Engineer: The target is a DUF5615 domain-containing protein from the Terrabacteria group.

Target sequence: MSRPLLLDEMLSQRIAGQLGERGHDVRCVVTESTLLALPDDQLLAEATRHGRALVTLNIKDFARLDTQYRADGRSHAGIVFVSTKAFPQDSRFVGAVVGALDKLLHEPDRLGPDLVLFLQR

Starting nanobody, numbered sequentially along the chain: QLQLVESGGGLVQAGGSLRLSCTASGSPATMGWFRQGPGKEREFVAYINLIKGRTYYADSVKGRFTISRDNAKNTLYLQMNSLKSEDTAVYYCAADIQPADDYADVWGKGTRVTVSS

Analyst: All structures and outcomes here are computed rather than measured, with each effect drawn from a comparison of predicted interfaces.

Engineer: The first mutant combines Q98F, A100F and D101S. The binder's Q98 contacts target Q13 and V30, A100 touches L11 and S12, and D101 bonds with S12 and R14. What happens?

Analyst: The prediction is essentially unchanged, so the starting design stays the parent. F98 rests against target S12, Q13 and V30, and F100 reaches L57, Q89 and F93, while S101 only grazes S12 and V94. New aromatic packing may offset the lost polar bonds.

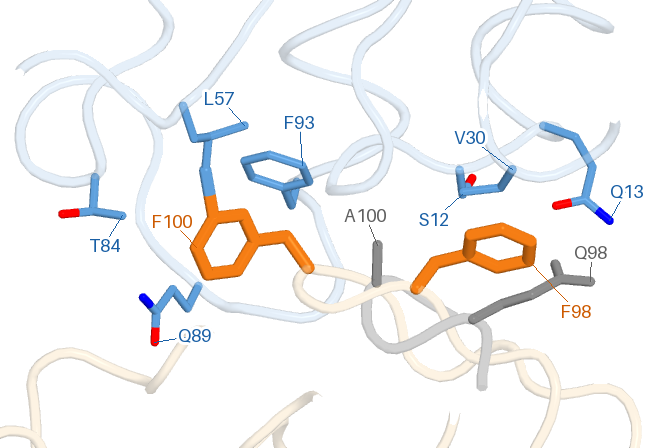
Q98F and A100F near target Q13, V30, Q89 and F93, with old side chains gray, new ones orange and target residues blue. Here and below, any dashes link polar atoms that lie close in one sampled model; the text counts only contacts that most of the models share.

Engineer: What about Y56L? That tyrosine lies against target M10.

Analyst: It gives a large predicted loss, and the binder cannot be placed reliably. Leucine is hydrophobic too, but perhaps cannot replace the ring's broad face against methionine.

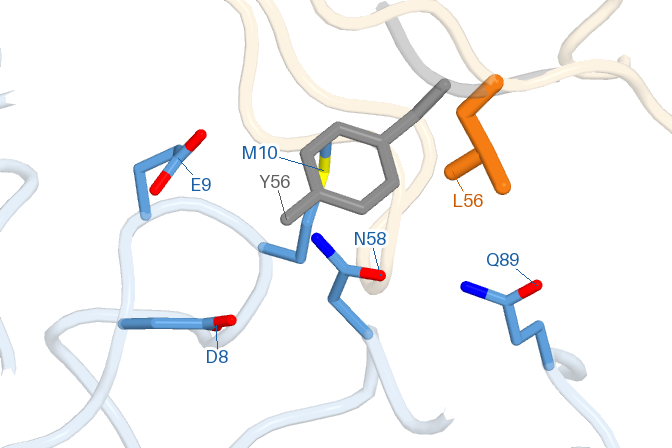
Y56L with target E9, M10, N58 and Q89.

Engineer: Next are K52Y, Y56N and P99Q together. K52 forms a salt bridge with target E9 and a hydrogen bond to the L38 backbone, while Y56 and P99 touch target M10.

Analyst: The predicted loss is large, with no dependable binding position. Polar amides may be poor neighbours for M10, though no single substitution can be blamed.

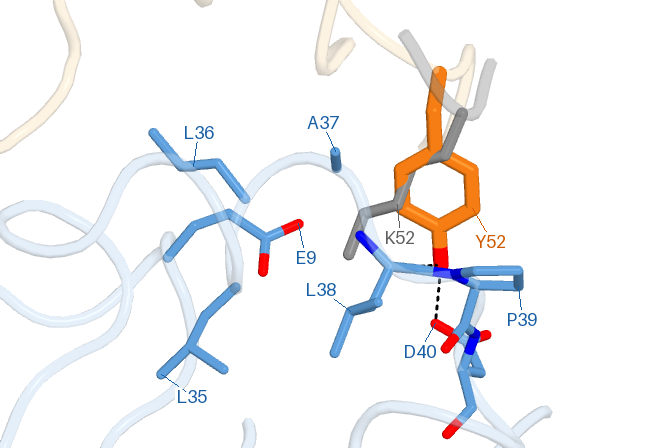
K52Y with target E9, A37, L38 and P39.

Engineer: And D101Y? The aspartate hydrogen-bonds to target S12 and pairs with R14.

Analyst: That is a predicted loss. The new contacts are uncertain, but tyrosine lacks the negative charge that probably suits R14.

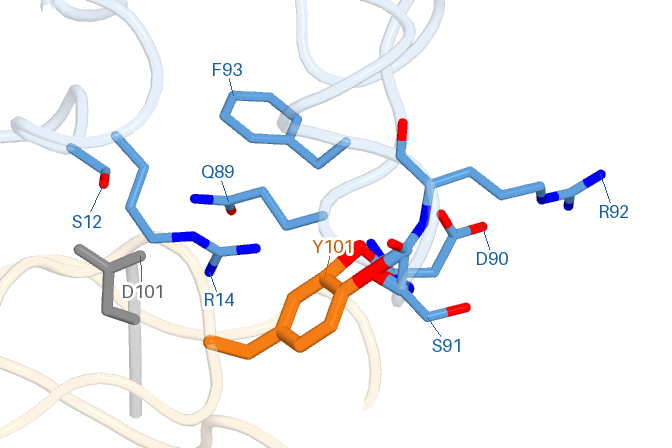
D101Y with target S12, R14 and F93.

Engineer: Y47 hydrogen-bonds to target E9 and lies against E9 and M10. How does Y47R fare?

Analyst: A large loss is predicted, and the complex has no clear arrangement. Arginine could in principle pair with E9, but charge apparently cannot stand in for a ring that packs while positioning a hydroxyl.

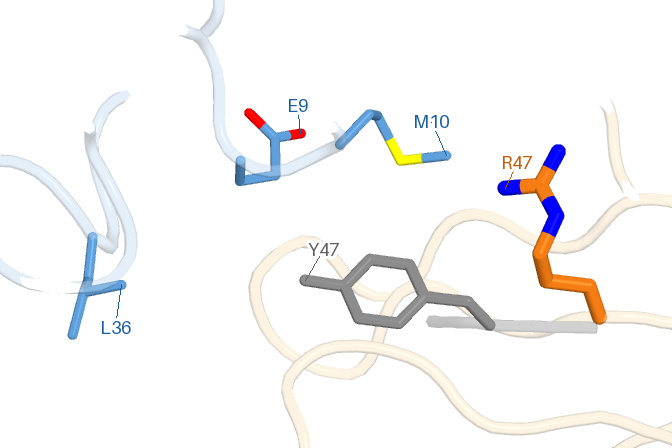
Y47R with target E9, M10 and L36.

Engineer: What does K52L do? This is the lysine that bonds to target E9 and the L38 backbone.

Analyst: It brings a predicted gain and becomes the parent. L52 settles against target A37, L38 and P39, a patch that probably suits a nonpolar side chain. The binder's R54 takes over the salt bridge to E9, leaving target D61, and binder I51 adds contact with target L36.

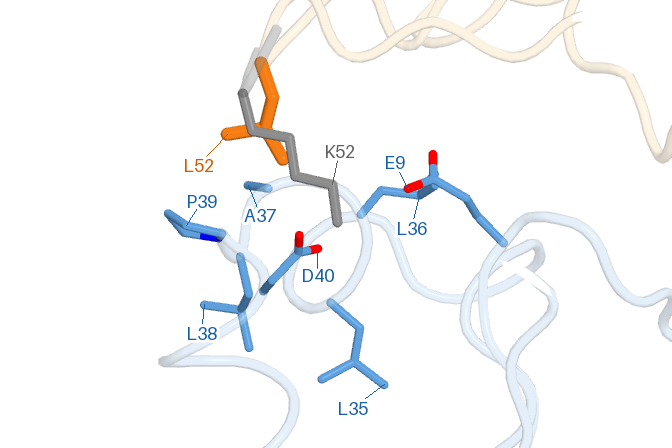
K52L with target E9, A37, L38 and P39.

Engineer: On that parent, consider Y47K, I51V and Q98H. Y47 engages target E9 and M10, I51 touches L36 and A37, and Q98 meets V30 and the Q13 backbone.

Analyst: Together they cause a large predicted loss, with no trustworthy placement. Removing the Y47 ring could be enough, judging by Y47R, but the effects are not separated.

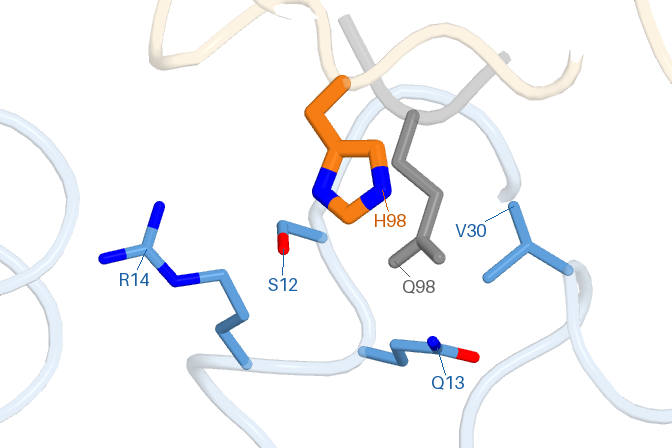
Q98H with target S12, Q13, R14 and V30.

Engineer: How about R54H, A100I and D101W? In this parent, R54 pairs with target E9 and D40, A100 touches L11 and F93, and D101 lies against S12 and R14.

Analyst: This mutant shows a large predicted loss, and its contacts are unresolved. Histidine is a poor partner for the acidic pair, and added bulk at 100 and 101 may crowd the loop.

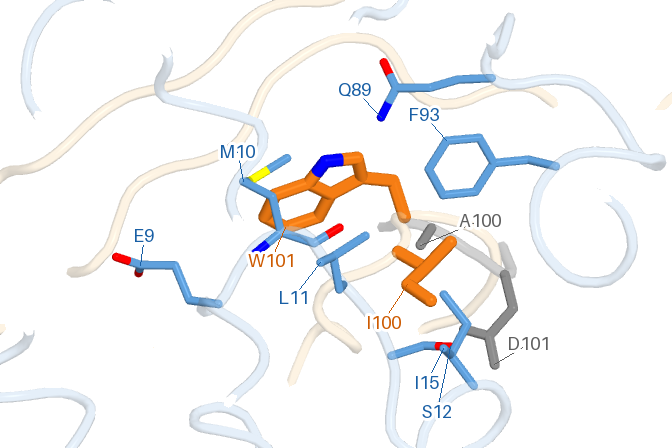
A100I and D101W laid onto the parent's pose, near target L11, S12 and F93.

Engineer: Does D101I alone change anything, at that spot beside target S12 and R14?

Analyst: It comes out as a predicted loss. Isoleucine still touches both and reaches target V94, so filling the space seems less useful than offering a polar group.

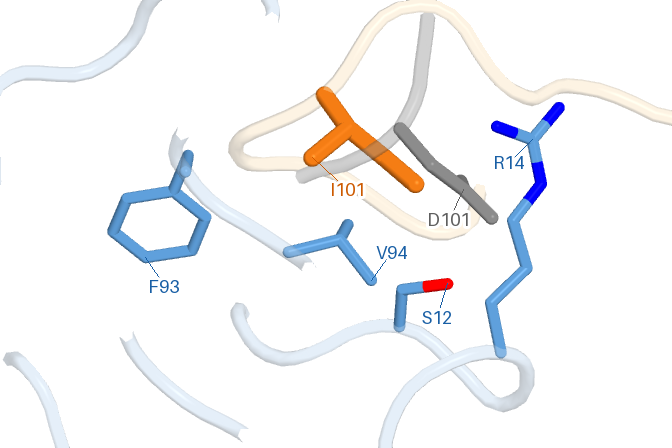
D101I with target S12, R14, F93 and V94.

Engineer: Now A29M, R54Q and P99S. A29 has no consistent target contact, R54 bridges target E9 and D40, and P99 sits against M10.

Analyst: The result is a large predicted loss, without a settled binding position. Losing arginine's charge or proline's rigid ring could each contribute.

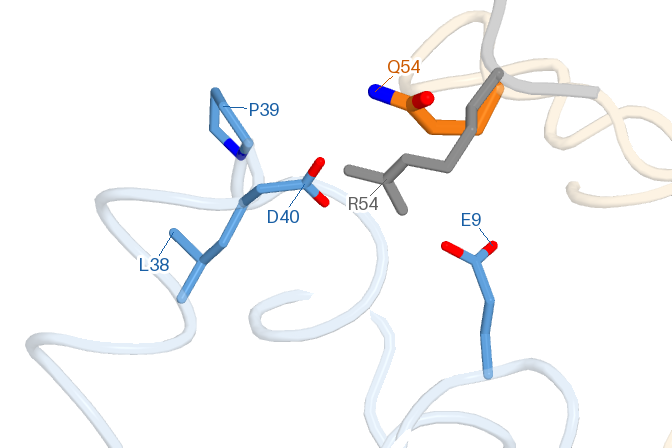
R54Q laid onto the parent's pose, near target E9, L38 and D40.

Engineer: What of P28S, A100L and D101S? P28 makes no lasting contact, A100 meets target L11 and F93, and D101 meets S12 and R14.

Analyst: A gain is predicted, and all three pass into the new parent. L100 lies against target M10, Q89 and F93, and binder D59 adds a backbone hydrogen bond to Q89. S28 has no consistent partner, and S101 only brushes S12 and R14. Leucine filling a largely hydrophobic site is a plausible reason, though it is not isolated.

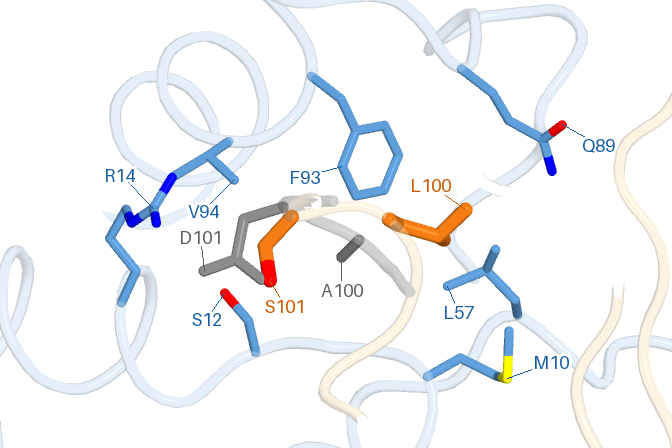
A100L and D101S with target M10, S12, R14, Q89 and F93.

Engineer: N49 hydrogen-bonds to target E9 and the L36 backbone. What follows from N49Y?

Analyst: A large predicted loss follows, leaving the binder's placement uncertain. Tyrosine is probably too long to reproduce the small amide's bonds.

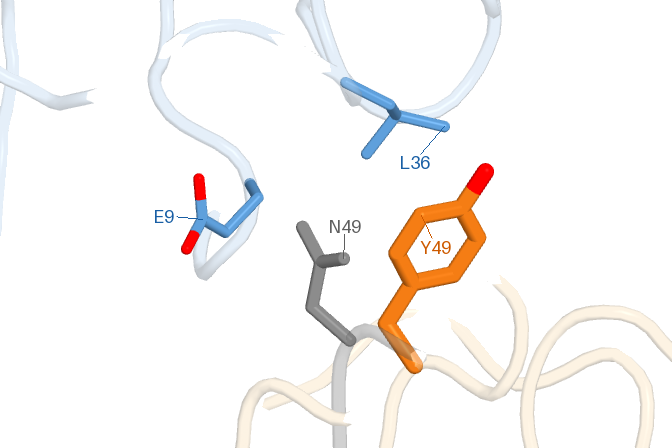
N49Y with target E9 and L36.

Engineer: And P99H, at the proline touching target M10?

Analyst: Here too the predicted loss is large, and no reliable arrangement emerges. Proline may both cover M10 and hold the loop in a shape that histidine does not maintain.

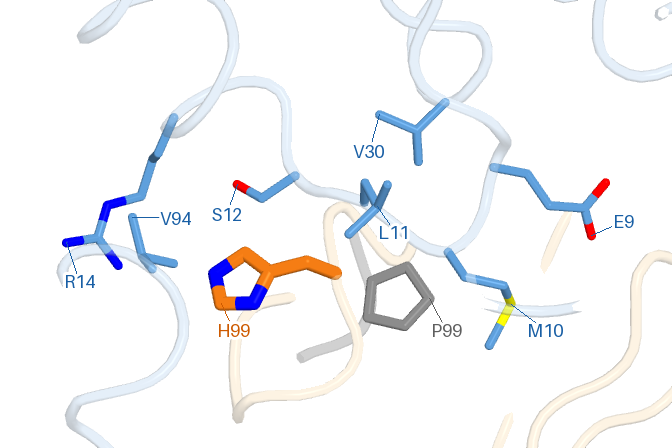
P99H with target M10, L11 and S12.

Engineer: L52 now touches target A37 and P39. How does L52F compare?

Analyst: It produces a large predicted loss. F52 keeps P39 but loses A37, suggesting that the flat ring fits less well than branched leucine. That small contact change does not fully explain the size of the effect.

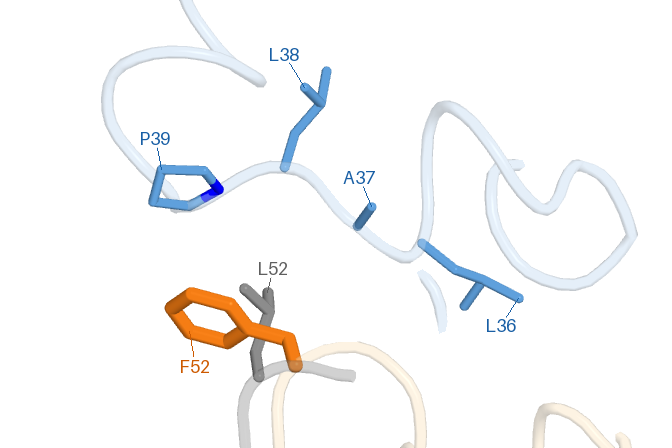
L52F with target A37, L38 and P39.

Engineer: Its neighbour I51 rests on target L36 and A37. What about I51L?

Analyst: The prediction stays about level, and the parent keeps isoleucine. Leucine touches the same residues, so either branching pattern seems acceptable.

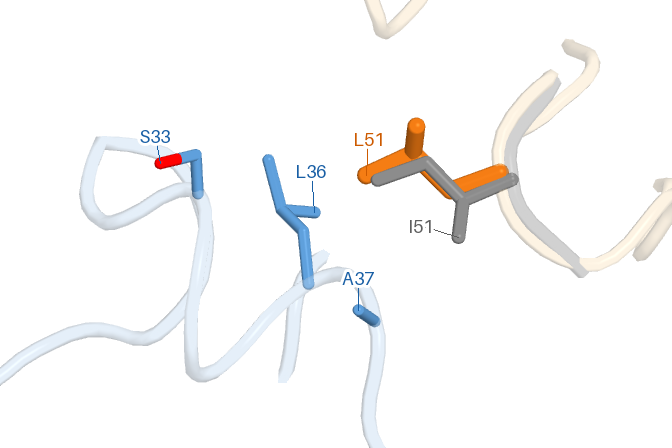
I51L with target S33, L36 and A37.

Engineer: What happens with Y47G? In this parent, the tyrosine lies against target E9 and hydrogen-bonds to it.

Analyst: There is a large predicted loss, with no dependable placement. Glycine offers neither ring nor hydroxyl, which supports the idea that this site needs tyrosine's mix of packing and hydrogen bonding.

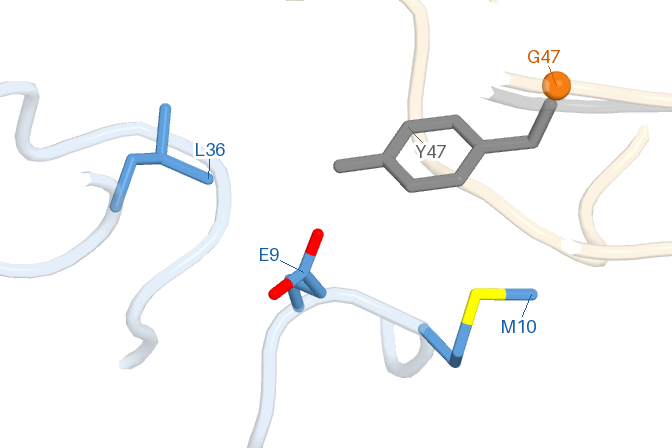
Y47G laid onto the parent's pose, near target E9, M10 and L36.

Engineer: S101 makes only glancing contact with target S12 and R14. What does S101D do?

Analyst: Restoring the starting aspartate yields a predicted gain, and this mutant becomes the parent. D101 hydrogen-bonds to target S12, forms a salt bridge with R14 and touches V94, while binder Y56 gains contact with target L57. The charge pairing probably helps, and the earlier triple mutant seems to have improved despite its D101S.

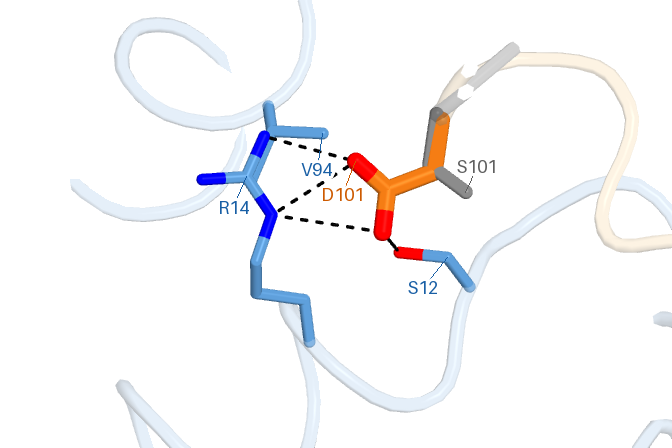
S101D with target S12, R14 and V94.

Engineer: Consider I97V, L100V and D101E. I97 grazes target V30, L100 meets M10, Q89 and F93, and D101 engages S12, R14 and V94.

Analyst: Conservative as they look, they add up to a large predicted loss. V97 still grazes V30, but V100 no longer reaches Q89, and E101 keeps the S12 hydrogen bond without the R14 salt bridge. Binder Y56 also loses target L57. Side-chain length at 100 or 101 probably matters, though their shares are unknown.

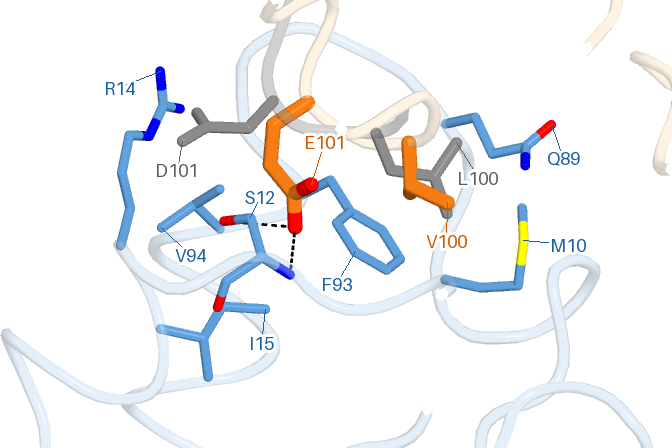
L100V and D101E with target M10, S12, R14, Q89 and F93.

Engineer: Which design ranks best overall?

Analyst: The one carrying P28S, K52L and A100L, a large predicted gain over the start with a confidently modelled interface.

Its sequence is: QLQLVESGGGLVQAGGSLRLSCTASGSSATMGWFRQGPGKEREFVAYINLILGRTYYADSVKGRFTISRDNAKNTLYLQMNSLKSEDTAVYYCAADIQPLDDYADVWGKGTRVTVSS

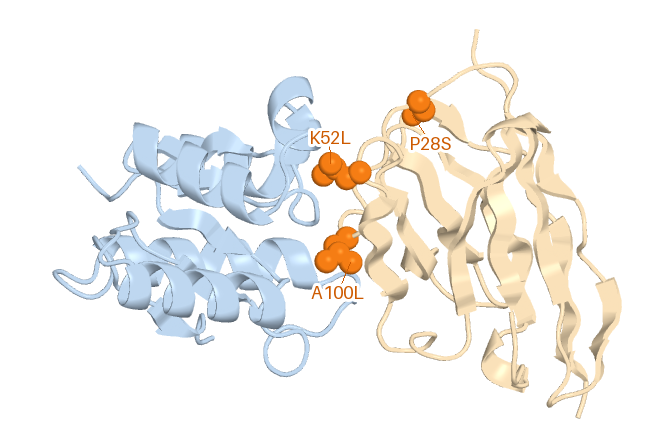
The whole final complex, with the target pale blue, the binder pale orange and the side chains changed by P28S, K52L and A100L as orange spheres.

Engineer: What does this target want from a binder?

Analyst: The predictions favor an interface centred on target E9 and M10. E9 takes hydrogen bonds from binder Y47 and N49, plus a salt bridge from R54, which also pairs with target D40. M10 is surrounded by the binder's aromatic F44, Y47 and Y56 and its nonpolar P99 and L100.

Around that centre, they favor aliphatic side chains against target L36, A37 and P39: isoleucine or leucine at binder position 51, and leucine at 52. Aspartate is preferred at 101, facing target S12 and R14. Leucine at 100 appears to suit target M10, Q89 and F93, although its benefit is never separated from that of P28S.

They disfavor arginine or glycine at 47, leucine at 56, histidine at 99, the aromatic replacements at 49 and 52, and uncharged residues at 101. Even within one chemical class, the predictions favor a particular length and shape.